Nanobody design against ImmR

The nanobody covered a surface of helices and loops, running into the C-terminal stretch of the chain shown, on the Ruminiclostridium HTH-type transcriptional regulator ImmR. All structures and outcomes here were computed rather than measured, and real binding may differ.

Target: MNIGENLKYLRIQRNMTQKEIAKILGVATNTYTQYETNYRQPDIGTLVKLADYYMISLDILVGRMKFTA

Starting binder: EVQLVESGGGLVQAGDSLRLSCTASGRKSDYLFMAWFRQAPGKEREFVSVILLLFQTPDYADSVRGRFSISADSAKNTVYLQMNSLKPEDTAVYYCAVVPRSESTGIVSASSIKHWGQGTQVTVSS

The two are predicted to dock like this:
């Protein structure tokens, strides 16, 4: 599941640099850049930090949708 | 109270295209999803397509994947369903639905959806 475009969209909407988000996550700036380009997948702990920071659910952060009957 | 107005239905031949639209009006609120369902005579209402408005991420029922395309114009609170290569099996009343942001999970039961439009008839003759 490739979420890099979602992460980039959320960051840009807040007028933040990759360095600023990386600092919040406690990762190197290059590591965060690799998340946005889908070269590297964030681990679960990093996903939770992102979801908490942007105040959205993990489902929404990753773009998961499921409709049940 | 939100009101949903569908338009664009009609009678067409198999192989034709139609474009449905649905506009949400009333109290301004953030919507999480806008979706299309359909109901053929004597059948249950079935999922057709959805768009996650935050990222404009579409999804489709298998029966329409590759033929239908959903898009949104967030400035107008409007969703569109482009229906190509229509088949007689697509004949149904098409309903628009919304899920507000207060329902913040990505998993939604169709039976829990409370905000539906009146529907627009699509009839595809062979």
């Amino acid at each position: 599941m490739n979420i890099g475009e979602n992460l980039k969209y959320l960051r840009i909407q807040r007028n933040m640099t990759q360095k600023e988000i990386a600092k919040i996550l406690g990762v190197a700036t290059n590591t965060y850049t690799q998340y946005e380009t889908n070269y590297r997948q964030p681990d679960i702990g990093t996903l939770v930090k992102l979801a908490d920071y942007y105040m959205i659910s993990l489902d929404i952060l990753v773009g998961r949708m499921k409709f049940t009957a | 109270e939100v009101q949903l107005v569908e338009s664009g239905g009609g009678l067409v031949q198999a192989g034709d295209s139609l474009r449905l639209s649905c506009t949400a009006s009333g109290r301004k609120s953030d919507y999480l999803f806008m979706a299309w369902f359909r109901q053929a005579p004597g059948k249950e209402r079935e999922f057709v397509s959805v768009i996650l408005l935050l990222f404009q991420t579409p999804d489709y029922a298998d029966s329409v994947r590759g033929r239908f395309s959903i898009s949104a114009d967030s400035a107008k609170n409007t969703v569109y369903l482009q229906m190509n290569s229509l088949k007689p099996e697509d004949t149904a009343v098409y309903y628009c639905a919304v899920v507000p942001r207060s329902e913040s999970t990505g998993i939604v039961s169709a039976s829990s959806i409370k905000h539906w439009g009146q529907g627009t008839q699509v009839t595809v003759s062979s």

Numbering ran sequentially along each chain, without an antibody scheme. Each trial made swaps in the best binder so far, called the reference.

Trial 1 made T57K and D59G in CDR2 and S104N in CDR3. T57 lay against target M65, binder D59 grazed it, and S104 had no lasting contact. The swaps likely favored complex formation and became the reference. K57 hydrogen-bonded to the backbone of target G63, while N104 met target I56 and bonded to S57. Either anchor may have helped.

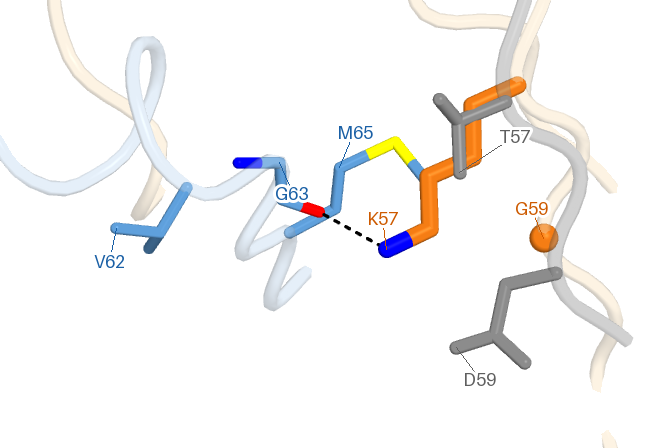
T57K and D59G near target G63 and M65, with old side chains gray, new ones orange and target residues blue. These views use one predicted model apiece and draw its polar contacts as dashes; the text follows the consensus of the predictions, so the two can differ.

Trial 2 combined L32F, L52F, A110V and I113T. L32 touched target I60, L52 touched M65, A110 met T68 and A69, and I113 grazed F67. In this binder, the swaps sharply reduced predicted binding. No reliable arrangement emerged, perhaps because two added rings crowded the interface.

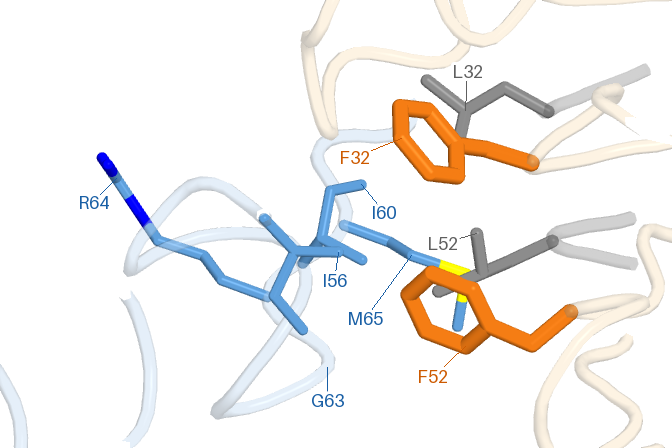
L52F and L32F near target I60, G63 and M65.

Trial 3 made F33E, L52E, L54D and I107Y, replacing residues that together covered target L10, I60, R64, M65 and F67. Put into the reference, they severely impaired modelled binding. The binder's placement was uncertain, but burying three acidic groups against mostly nonpolar residues would probably be costly.

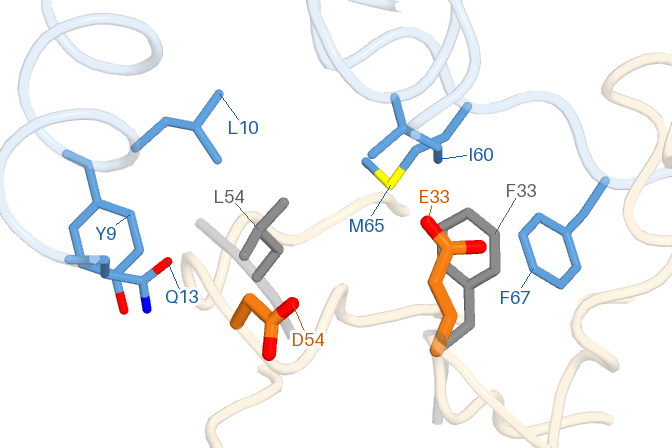
L54D and F33E, overlaid on the reference pose, near target L10, I60, M65 and F67.

Trial 4 tried K57R, N104Y, S109N and A110H. K57 bonded to target G63, N104 to S57 and A110 to T68, which S109 brushed. Prediction placed the set below the reference. R57 added a bond to target V62, but Y104 and H110 lost their predecessors' bonds, and binder F33 and F37 left target F67. These losses may have outweighed the gain.

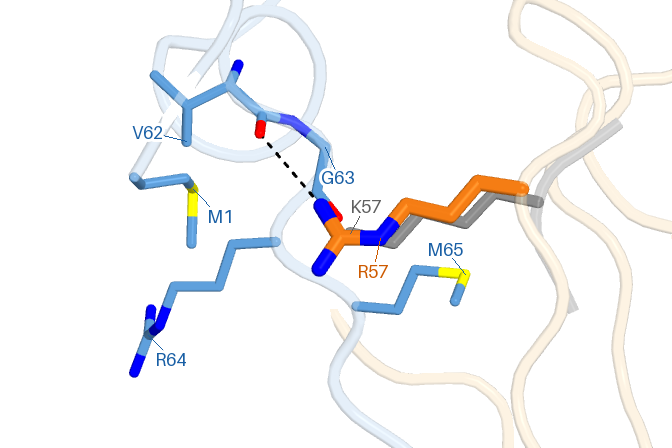
K57R near target V62, G63 and M65.

Trial 5 made R101Y at a CDR3 position with no stable target contact. The swap likely disfavored complex formation strongly. Y101 reached target I56, while binder F33 lost target F67. The arginine may have supported the loop's shape, although the contacts left the size of the drop unexplained.

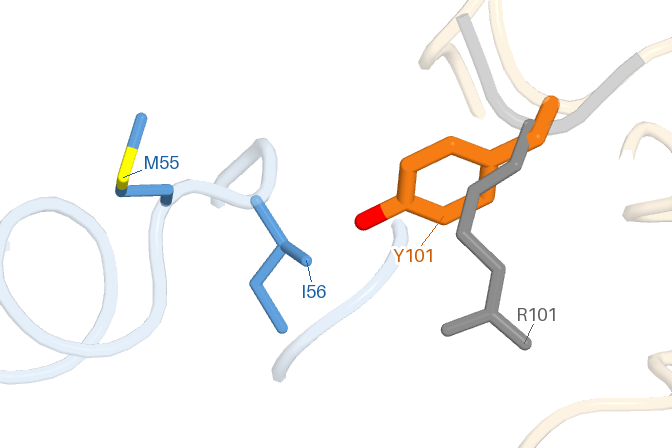
R101Y near target M55 and I56.

Trial 6 combined F33I, F55L, N104L and S109T. F33 covered target I60, M65 and F67, F55 covered N6, Y9 and L10, N104 bonded to S57, and S109 brushed the tail. In this binder, the swaps greatly reduced expected binding. The complex was poorly defined, possibly through lost aromatic packing or the missing asparagine bond.

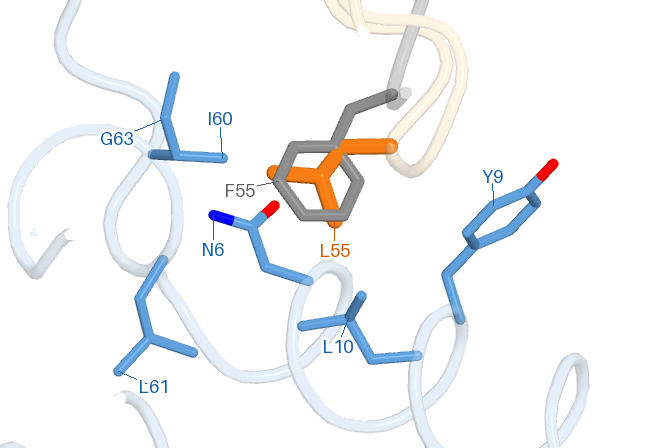
F55L near target N6, Y9 and L10.

Trial 7 made L54N, N104L and I107V. L54 touched target L10, N104 met I56 and S57, and I107 leaned on R64. Added to the reference, they badly impaired predicted binding. No new contacts could be trusted. Leucine cannot make asparagine's side-chain hydrogen bond, a plausible but unisolated cause.

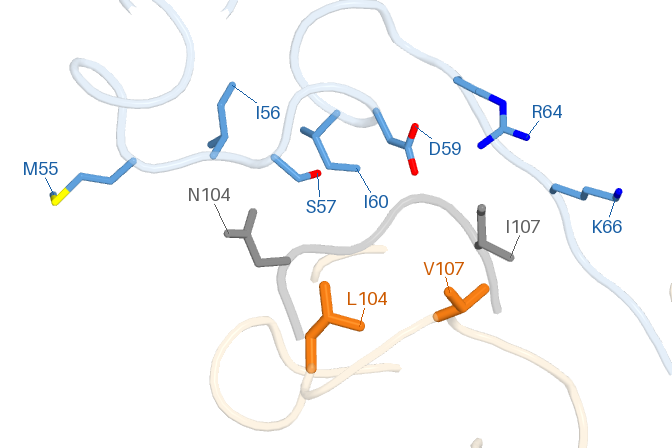
N104L and I107V, overlaid on the reference pose, near target I56, S57 and R64.

Trial 8 tried L32T and F33Y in CDR1 with T105N and G106A. L32 and F33 shared target I60, T105 grazed it, and G106 paired with the K66 backbone. Modelling placed the set below the reference. Y33 bonded to target R64 but left I60 and F67, and A106 reached target D59. Lost nonpolar packing may have mattered, as may binder N104 slipping off target I56.

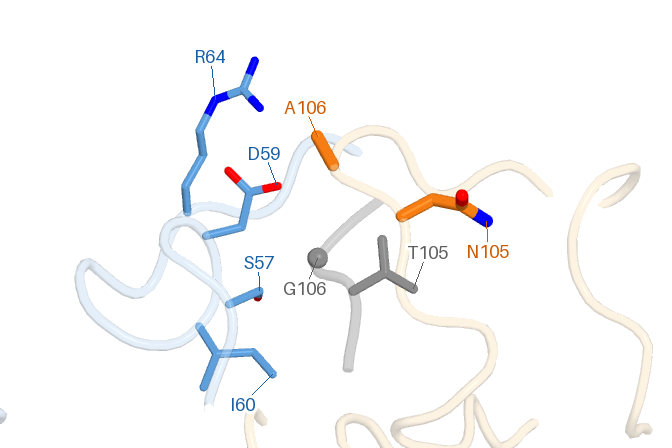
G106A and T105N near target S57, D59 and I60.

Trial 9 made P58R, G106Y, V108P and I113V. The G106 and V108 backbones bonded to target K66, V108 also to T68, while P58 and I113 skimmed M65 and F67. The set likely disfavored complex formation heavily. It yielded no dependable structure. Proline lacks a backbone amide hydrogen, so P108 may have broken the pairing.

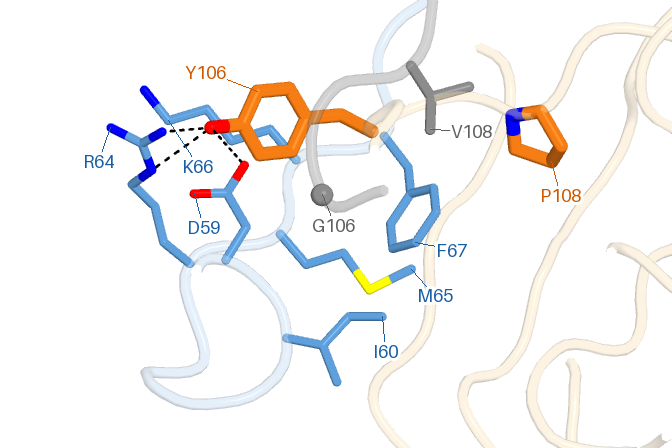
G106Y and V108P near target D59, K66 and F67.

Trial 10 combined L52P, G59L, S109N and I113D. L52 rested on target M65, and the others only brushed the target's tail. In this binder, they sharply reduced computed binding. The binder could not be placed reliably, perhaps because proline distorted CDR2.

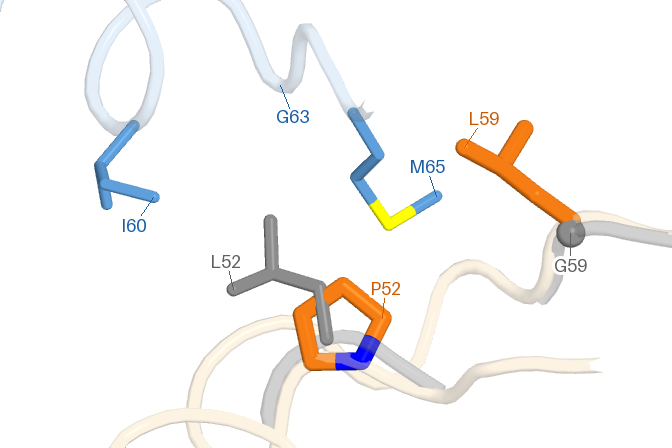
L52P and G59L, overlaid on the reference pose, near target I60, G63 and M65.

Trial 11 made F55L alone, replacing the ring against target N6, Y9 and L10. Put into the reference, it did not appreciably alter predicted binding and was not kept. L55 still touched target N6 and L10, suggesting that a smaller nonpolar side chain sufficed.

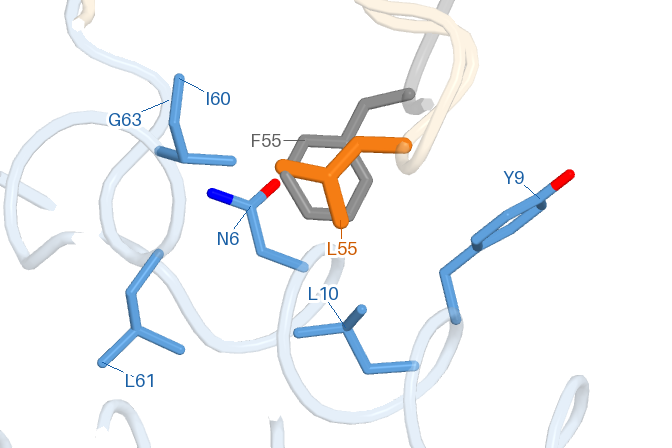
F55L beside target N6, Y9 and L10.

Trial 12 tried I107Q, where isoleucine lay against target R64. Prediction placed it about level with the reference, which stayed unchanged. Q107 only skimmed target D59, R64 and K66, so the isoleucine's packing probably contributed little.

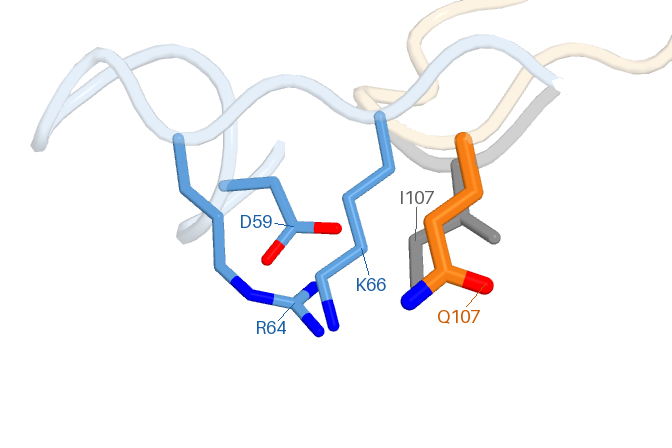
I107Q near target D59, R64 and K66.

Trial 13 made V50H in CDR2, where valine sat against target M65 and F67. The swap likely disfavored complex formation by a wide margin. H50 kept both neighbors, but binder K57 lost its hold on target G63 and M65. The larger, more polar ring probably fitted this nonpolar spot poorly.

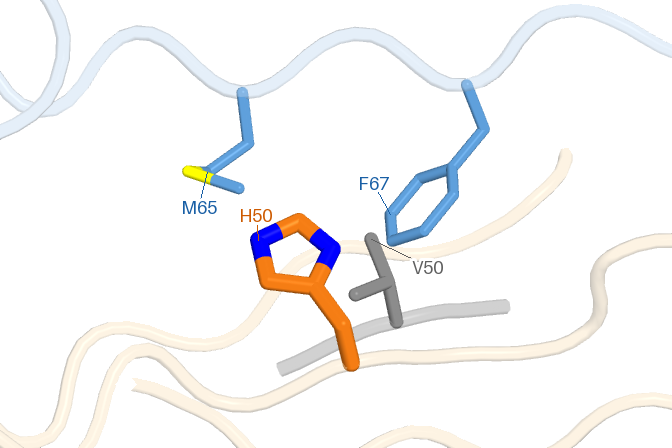
V50H near target M65 and F67.

Trial 14 combined L54V, F55L, G106I and I107Q. L54 and F55 met the target helix around L10, G106 paired with K66, and I107 touched R64. In this binder, the swaps boosted predicted binding and were all carried forward. V54 made only glancing contacts, while I106 kept the backbone bond and settled against target D59, R64 and K66. Since F55L and I107Q had been neutral singly, G106I or L54V seemed the likelier contributor.

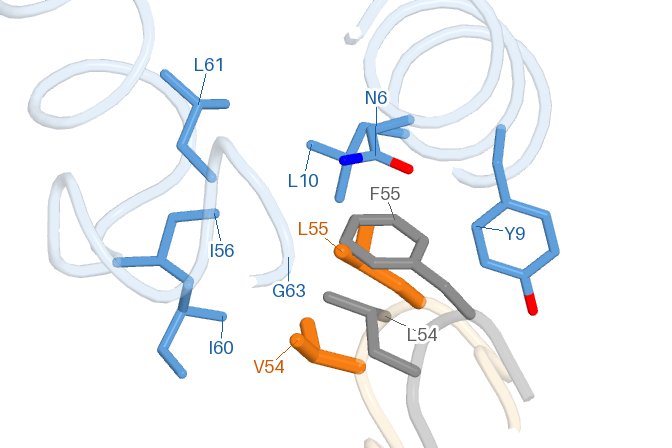
F55L and L54V near target N6, Y9, L10 and I56.

Trial 15 made I106G, Q107V and I113M. I106 covered target D59, R64 and K66, Q107 grazed K66 and T68, and I113 had no persistent contact. Introduced into the reference, they greatly impaired modelled binding. G106 retained only the backbone bond, and contacts at the other two positions were unchanged, pointing tentatively to the lost packing at 106.

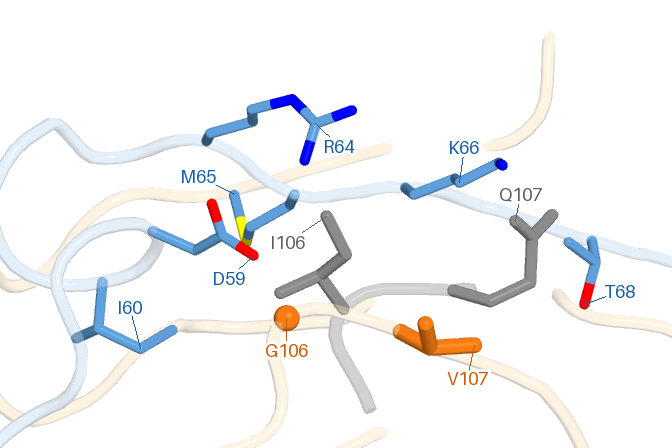
I106G and Q107V near target D59, R64 and K66.

Trial 16 tried I106N alone, at the same contact with target D59, R64 and K66. Modelling placed it below the reference. N106 touched target D59 and gained a bond to the R64 backbone, but stopped packing against R64 and K66. Nonpolar contact with those long side chains was apparently worth more than the added bond.

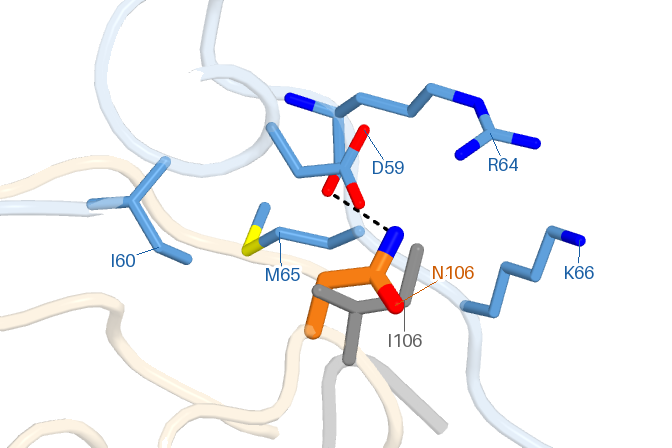
I106N near target D59, R64 and K66.

Trial 17 made I106L, V108L and S109L. I106 and V108 paired with target K66, and S109 brushed T68. The swaps likely disfavored complex formation severely. No trustworthy geometry resulted. Beta-branched isoleucine and valine suit extended backbones, so leucines may have loosened the pairing.

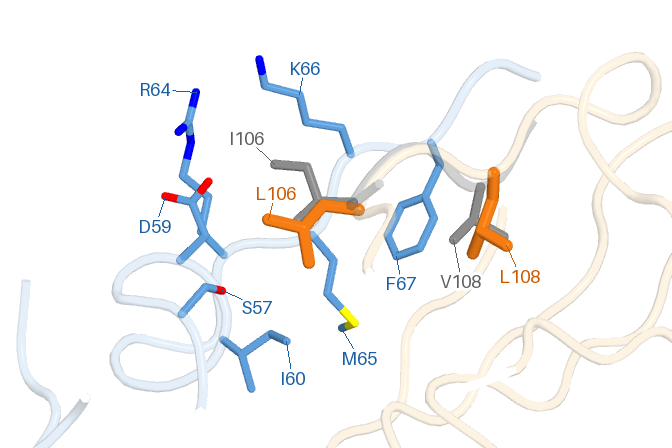
I106L and V108L near target D59, K66 and F67.

Trial 18 tried I113M alone, at a CDR3 position lacking stable target contact. In this binder, it boosted expected binding and became the reference. M113 also stayed off the target, but binder K57 regained its bond to target G63, binder D62 met target A69, and Q107 met target K66. The benefit was presumably indirect.

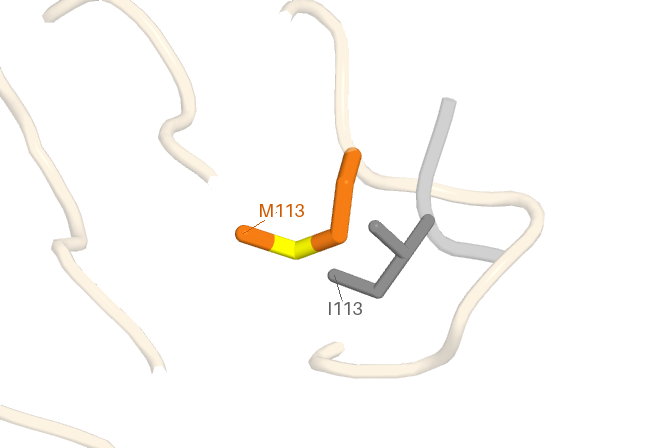
I113M, with no target residue close enough to draw.

Trial 19 combined V54F, Q56L and I106L. V54 skimmed the patch around target L10, Q56 touched Y9, and I106 covered D59, R64 and K66. Put into the reference, they strongly impaired predicted binding. F54 pressed against target L10, I56 and I60, and L56 kept Y9, but L106 lost packing with R64 and K66. Leucine's shape or crowding by F54 may have been responsible.

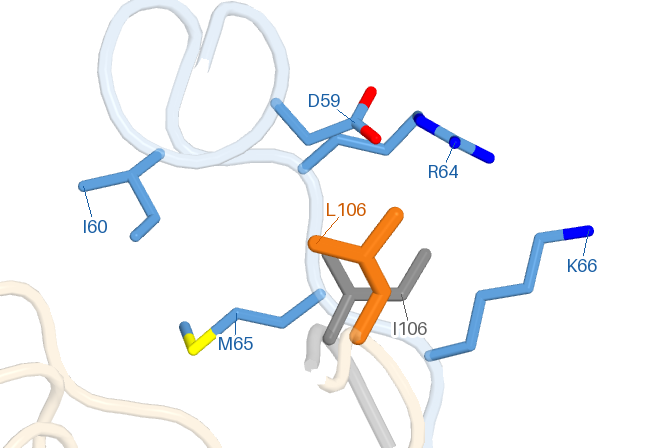
I106L near target D59, R64 and K66.

The best design came from trial 18 and carried L54V, F55L, T57K, D59G, S104N, G106I, I107Q and I113M. It was predicted to be far better than the start, with a confidently modelled interface.

Final binder: EVQLVESGGGLVQAGDSLRLSCTASGRKSDYLFMAWFRQAPGKEREFVSVILLVLQKPGYADSVRGRFSISADSAKNTVYLQMNSLKPEDTAVYYCAVVPRSENTIQVSASSMKHWGQGTQVTVSS

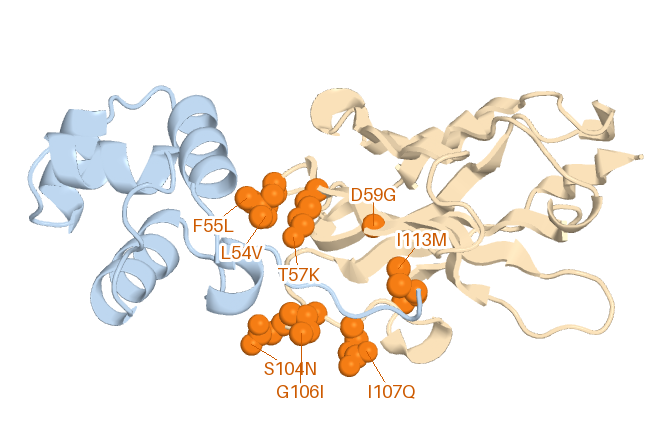
The final complex, with the target pale blue, the binder pale orange and side chains changed from the start as orange spheres.

The predictions favored a nonpolar binder face of L32, F33, F47, V50 and L52 over target I60, M65 and F67, together with backbone pairing from binder 106 and 108 to target K66. Isoleucine did best at 106, alongside valine at 108. Binder K57 and N104 offered hydrogen-bonding side chains, though their benefit was seen only jointly with D59G. Position 55 accepted leucine or phenylalanine, 107 accepted isoleucine or glutamine, and methionine at 113 helped without steady contact.

The predictions argued most directly against histidine at binder 50, tyrosine at 101 and asparagine at 106. Combined swaps also suggested avoiding acidic residues on the nonpolar face, proline at 52 or 108, and leucine at 104 or 106.